# Designing a minibinder against LptA

The target is the lipopolysaccharide transport periplasmic protein LptA, from unclassified Gammaproteobacteria.

Target sequence: MSTAEDQVFKYLLFGLLFPVKGSGLESDQWQPIRIQADSAEIIEERGLSIYKGDVSIVQGSLQINAETVEIKSEDRKILEVLALSNVGSKKLARFRQTLSNDGEEIFAEAKKISYMVQEGHLTLNGQAKLEQREDIFSGEMLFYDINRGSVNLESGSPKGRINMTISPKEKL

Starting binder: SEEAKEKLKTQIKFELFQMYLTLNSQIDFLEKAIENGDLGEYTEEEIKEMIELKKKQKEAVEKALEIVDSL

This is the structural model for those sequences.
Amino acid sequence: MSTAEDQVFKYLLFGLLFPVKGSGLESDQWQPIRIQADSAEIIEERGLSIYKGDVSIVQGSLQINAETVEIKSEDRKILEVLALSNVGSKKLARFRQTLSNDGEEIFAEAKKISYMVQEGHLTLNGQAKLEQREDIFSGEMLFYDINRGSVNLESGSPKGRINMTISPKEKL
Amino acid sequence: SEEAKEKLKTQIKFELFQMYLTLNSQIDFLEKAIENGDLGEYTEEEIKEMIELKKKQKEAVEKALEIVDSL
């Protein structure tokens, strides 16, 4: 009677702790997702979960920190991770990830960070700052393509500009 | 106590949902490996078997979440 339910829980937990044989373990996407927060609300019919209070999300080298994080999923896929600072807070949302095995790292902060997971796109809004290698980009709104490793100006304002602070090693 | 029971249910539900998110991420990774032809040392058939295992594990998580909600 309850034996089948016990076996489901047992196999589920056991299976999640062991990687698939010969899997590509270097990918962040393969790694376990770990979330810390003061509270969580899971709205299954909308594929939405909301985490509040000093939220920390880790998946391999991927780290997201914010006062509020919303995760939207659809049909087996995580679509968006939305990281939000509290109104009036000095504490910005943060995103960090290592893009290669050789330690190339991006760091982003803003009042609002939208990570479109399937596309590999970051949109930073409000006191936005992005660091890549030795370059620093800042402004009210930034768009970053993780897969291309580039700041995309075409996402932008009607003025079509992003403020940039280029390190001395950059030839721009 | 009812307070202790509710805290345990919340903790279990939270852990199950983290597993749910992890499994979705891993399935997506494997599906993209097939789509992009980035199979490494595996055949497409082997990766499809991994996907099916992960889907079964996800179904178990979904059922476990329903059970916890009904307690």

All structures and binding outcomes here are computational predictions, and none comes from an assay.

## Trial 1: N24S

N24S is predicted to leave binding about the same. In the binder's first helix, N24 rests against target R76, while the smaller serine touches target I78. Binder E31 and K58 gain polar contacts with target K77 and R76, but binder S25 and K32 lose hydrogen bonds to target Q29 and Q118. These changes may cancel, and N24 stays.

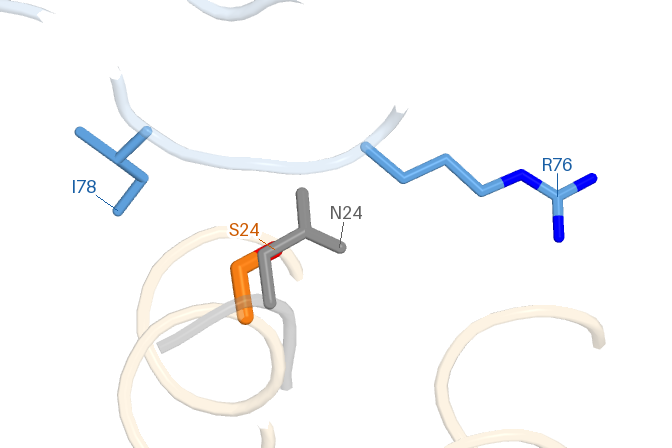
N24S beside target R76 and I78, with the old side chain in gray, the new one in orange and target residues in blue. Only one of the repeated predictions is pictured each time, with dashes for its possible hydrogen bonds; the text follows the consensus of the predictions, so the two can differ.

## Trial 2: F17I + E31K + A64M

Together, F17I + E31K + A64M are predicted to impair binding severely. On the first helix, F17 lies against target I42 and S49, but isoleucine reaches only I42. E31K breaks a salt bridge to target R76 and brings a positive charge toward a basic loop. On the second helix, M64 finds target L12.

Binder N24 and K32 also lose their contacts. Reduced packing and the charge reversal are both plausible causes, though this trial cannot separate them. All three replacements are dropped.

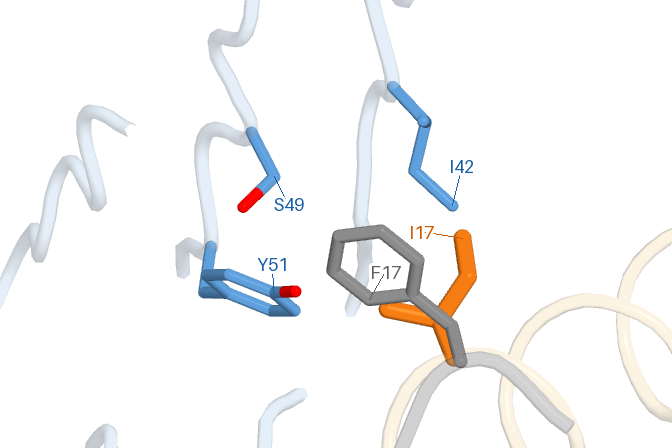
F17I with target I42, S49 and Y51.

## Trial 3: M19I

Predicted binding hardly changes with M19I. Neither side chain holds a lasting contact with the target from this first-helix position, which may explain the tolerance. Binder Q18, L53 and K56 newly touch target I35, F14 and Y11, respectively, without evident benefit. M19 is retained.

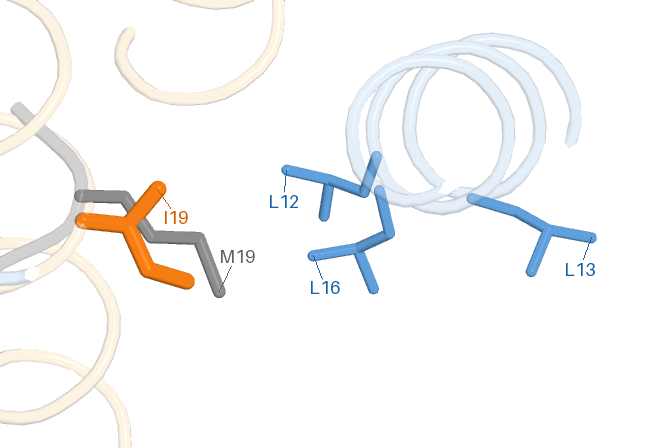
M19I with target L12, L13 and L16.

## Trial 4: M50V

M50V is also expected to have little effect on binding. Neither methionine nor the shorter valine consistently reaches the target from this spot on the second helix, so there is probably little to gain or lose. The starting sequence remains the best design so far.

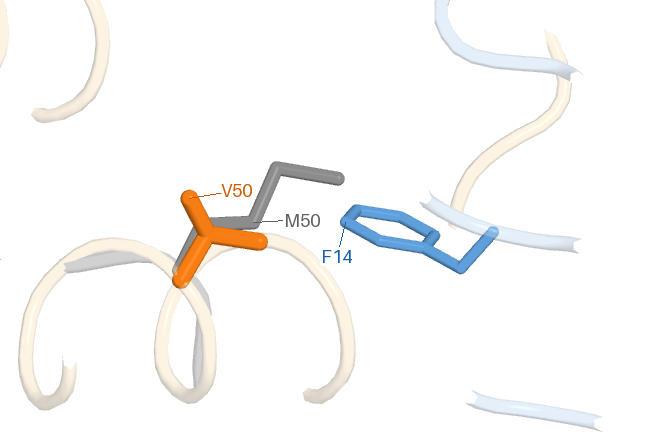
M50V near target F14, with the old binder superimposed on the new pose.

## Trial 5: K58D

K58D is predicted to improve binding. The second-helix lysine only grazes target R76, another positive side chain, whereas aspartate forms a salt bridge with it. Binder E31 also gains a salt bridge to target K77. In this sequence, better charge pairing with the target's basic loop is a likely explanation. K58D becomes the best design so far.

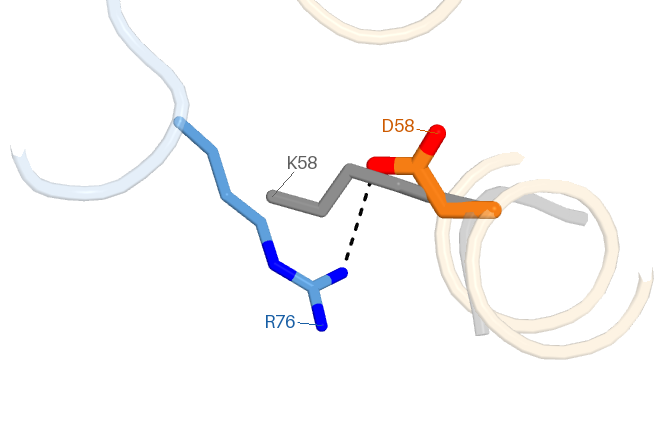
K58D with target R76.

## Trial 6: D28Y

The prediction for D28Y is impaired binding. From the first helix, D28 hydrogen-bonds to target Q29 and forms a salt bridge with target K77. Tyrosine instead leans against target Q29 and Q118 and bonds to the Q118 backbone, but has no charge to offer K77.

Binder S25 and K32 lose hydrogen bonds too. The added packing, including binder L21 against target I71, apparently cannot make up for the disrupted polar network. D28 stays.

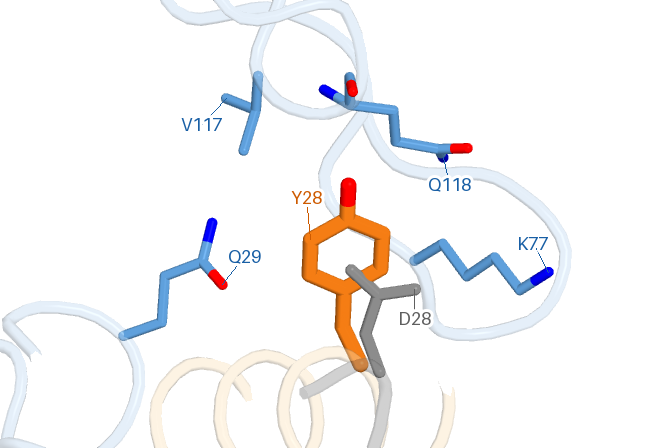
D28Y with target Q29, K77, V117 and Q118.

## Trial 7: Q57K

With Q57K, binding is predicted to stay roughly level. Glutamine on the second helix sits against target Y11, and lysine only brushes that ring. The contact seems to contribute little, and the replacement is not kept.

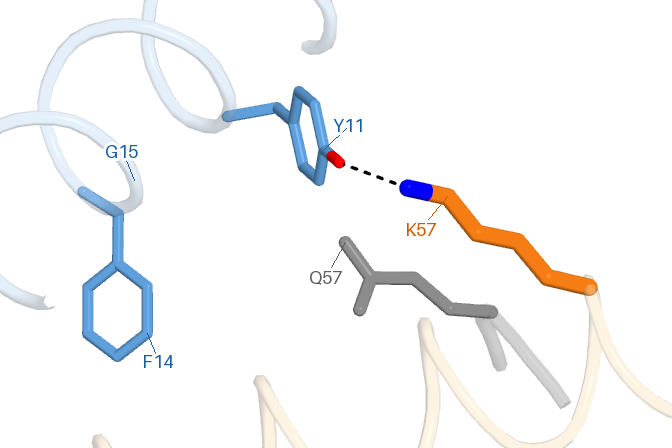
Q57K with target Y11, F14 and G15.

## Trial 8: Q18L + Q26L + F29Q

Q18L + Q26L + F29Q is predicted to impair binding drastically. Binder Q18 and Q26, both in the first helix, hydrogen-bond to the backbones of target I35 and W30, which a leucine side chain cannot do. Binder F29 spreads its ring across target G24, S27, Q29 and W30, a surface that glutamine would probably cover less well.

The variant cannot be placed reliably on the target, so its new contacts are unknown. Any of the three could be responsible, and none is adopted.

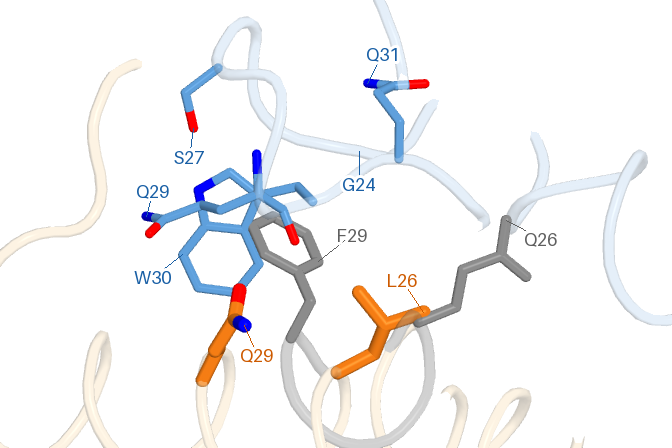
F29Q and Q26L with target G24, S27, Q29, W30 and Q31.

## Trial 9: F29Y

F29Y makes no appreciable difference to predicted binding. Tyrosine preserves the ring's contacts with target G24, S27, Q29 and W30, and its hydroxyl allows a hydrogen bond to the G24 backbone. That bond may merely replace one to water. Either aromatic side chain seems to fit, and F29 remains.

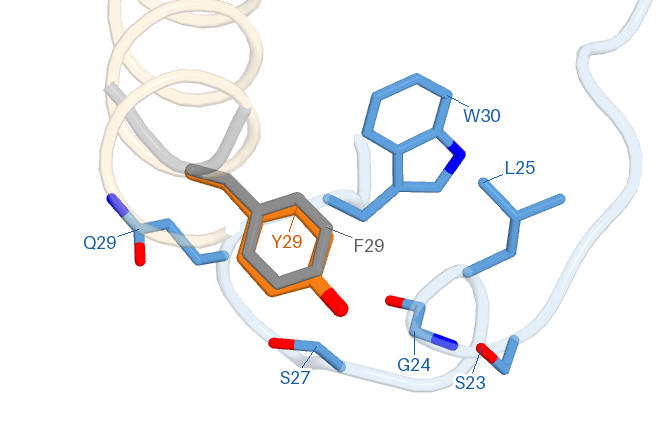
F29Y with target S23, G24, L25, S27, Q29 and W30.

## Trial 10: A64M

On its own, A64M is predicted to be about neutral for binding. Alanine and methionine both touch target V8, while binder Y42 and Q57 gain contacts with target P19 and L12. This points toward F17I or E31K as the trouble in trial 2, although the background now includes K58D. A64 is kept.

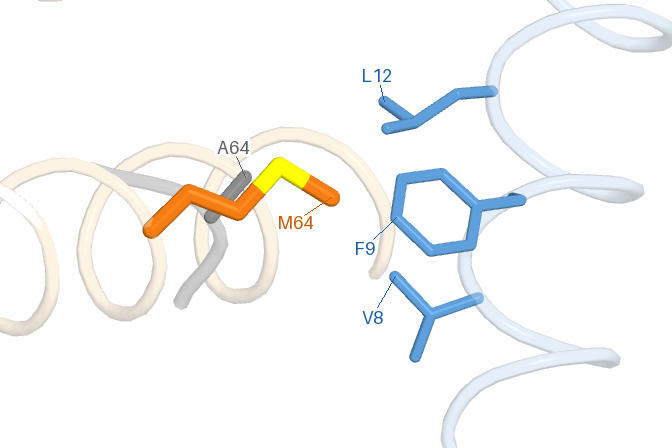
A64M with target V8, F9 and L12.

## Trial 11: T22I

T22I is predicted to impair binding sharply. In the first helix, threonine nestles against target P32 and hydrogen-bonds to the backbone of target I33. Isoleucine is similarly branched, but is larger and lacks the hydroxyl.

No dependable bound arrangement emerges for this variant. The likely reason is that it leaves a target backbone group without its partner, perhaps crowding the site as well. T22 stays.

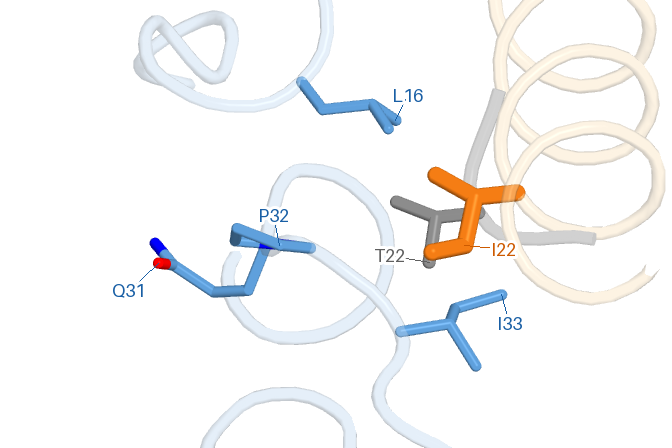
T22I with target L16, Q31, P32 and I33.

## Trial 12: K54L + D58R + D69K

The combination K54L + D58R + D69K is predicted to improve binding. All three lie in the second helix. L54 keeps the lysine's contact with target W30, offering the ring a fully nonpolar neighbor. K69 forms a salt bridge with target E44, where aspartate had no stable partner. Binder F29 also picks up target L25.

R58, however, gives up the salt bridge to target R76 and lies against it despite their matching charges, and binder E31 loses its bridge to target K77. Arginines can stack, or the other replacements may outweigh a cost here. None can be credited alone, but an acid at 58 is evidently optional. All three pass into the best design so far.

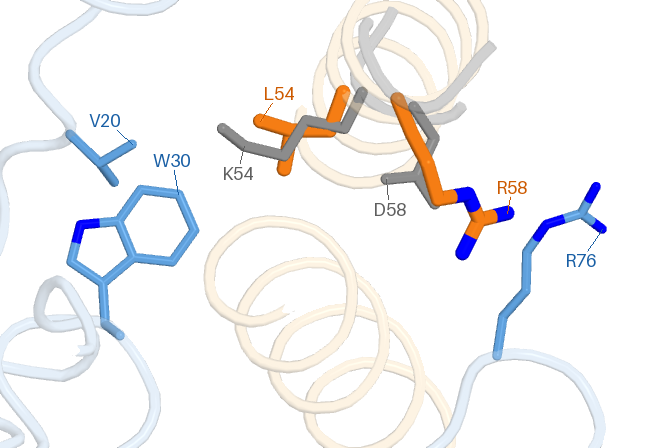
K54L and D58R with target V20, W30 and R76.

## Trial 13: L53V + R58F + E66D

Binding is expected to be much the same after L53V + R58F + E66D. Along the second helix, V53 still touches target F18, F58 lies against target R76 without charge repulsion, and D66 no longer sits close to the acidic target E44.

Binder F17, L21 and N24 gain contacts, but binder E62 and K69 lose their salt bridges to target R76 and E44. The effects may offset one another, and the set is not carried forward.

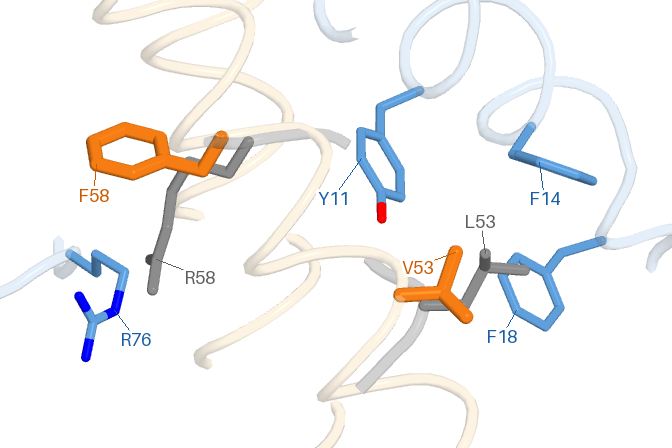
L53V and R58F with target Y11, F14, F18 and R76.

## Trial 14: Y20F

Y20F leaves predicted binding essentially unchanged. The first-helix tyrosine only skims target R76, while phenylalanine settles against it. Binder F29 and L54 add contacts with target G24 and F18. The hydroxyl appears dispensable, but removing it brings no clear gain, so Y20 stays.

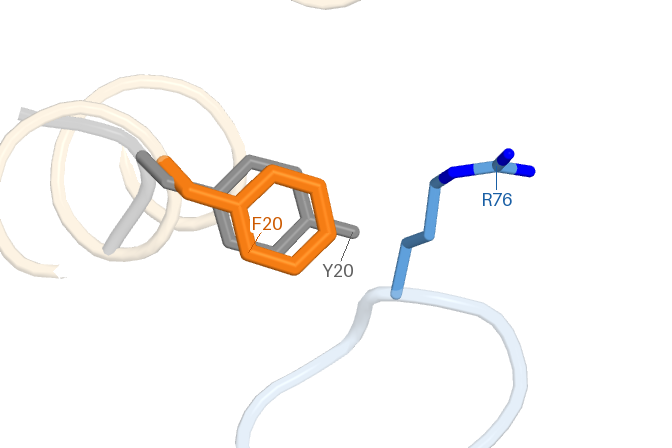
Y20F with target R76.

## Trial 15: Q26W + Y42Q + K56V

For Q26W + Y42Q + K56V, the prediction is little net change in binding. Binder W26 preserves the hydrogen bond to the target W30 backbone, adds one to the Q31 backbone, and extends its packing to Q31 and P32. Unlike leucine, tryptophan still has a side-chain donor.

Meanwhile, Y42Q in the binder's loop loses target L25, and K56V in the second helix loses target Y11. These losses could mask a benefit from W26, but that is untested. None of the three is kept.

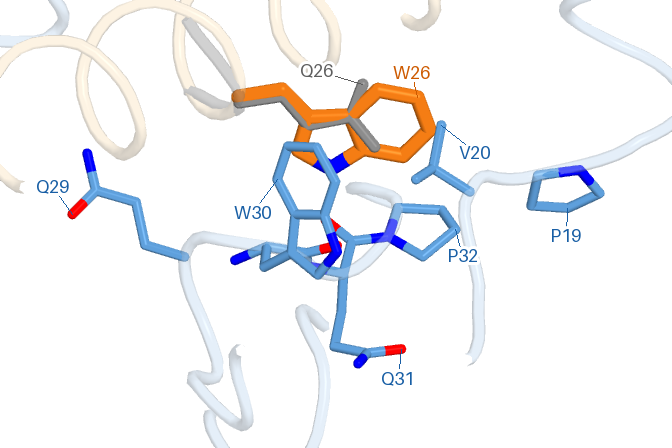
Q26W with target P19, V20, Q29, W30, Q31 and P32.

## Trial 16: S25N + E62Y + E66Y

S25N + E62Y + E66Y is predicted to impair binding heavily. Binder N25 keeps the hydrogen bond to target Q59 and the one from its own backbone to target Q29. It loses serine's bond to the Q29 backbone and presses against target Q29 and I33. Nearby, binder D28 loses its bond to target Q118.

On the second helix, E62Y trades a salt bridge with target R76 for contact with target E44, and Y66 finds no lasting partner. Crowding at 25 and the lost bridge are both possible causes. The set is discarded.

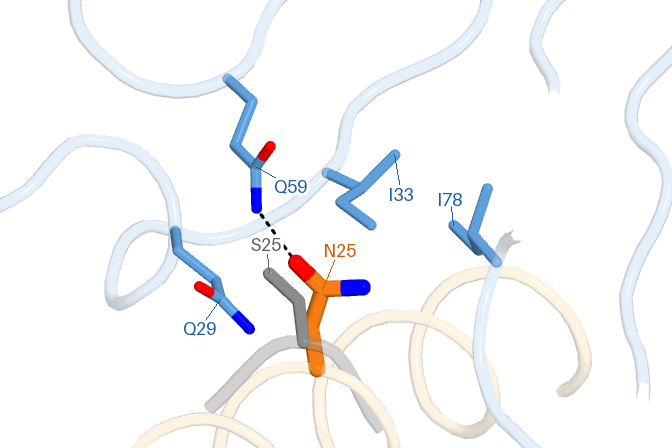
S25N with target Q29, I33, Q59 and I78.

## The final design

The best design overall comes from trial 12 and differs from the start by K54L + K58R + D69K. It is predicted to bind far better than the starting design, with a confidently modelled interface.

Final sequence: SEEAKEKLKTQIKFELFQMYLTLNSQIDFLEKAIENGDLGEYTEEEIKEMIELLKKQREAVEKALEIVKSL

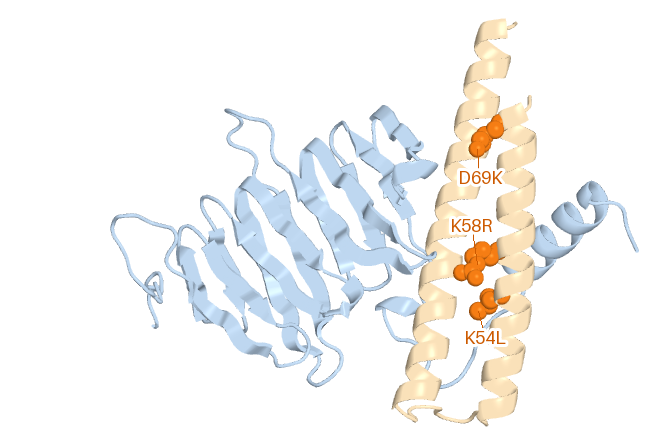
The final complex, with the target in pale blue, the binder in pale orange and side chains that differ from the start as orange spheres.

## What LptA wants from a binder

The predictions favor a first helix that combines nonpolar packing with precise hydrogen bonds. Binder F14, F17 and L21 cover the target's strands around I35, Y51, I42 and I78, though none was replaced alone. Position 29 suits phenylalanine or tyrosine beside target W30.

The clearest predicted preferences are threonine at binder position 22, bonding to the target I33 backbone, and aspartate at 28, pairing with target K77. Combined replacements also argue, less directly, for keeping a small hydroxyl side chain at 25 and hydrogen-bond donors at 18 and 26.

On the second helix, the favored combination has leucine at 54 against target W30, arginine at 58, and lysine at 69 opposite target E44, with binder E62 serving target R76. Position 58 appears to accept varied chemistry, and the replacements at 19, 20, 24, 50, 57 and 64 make little predicted difference.

Above all, the predictions discourage trading the first helix's backbone hydrogen bonds or salt bridges for hydrophobic bulk.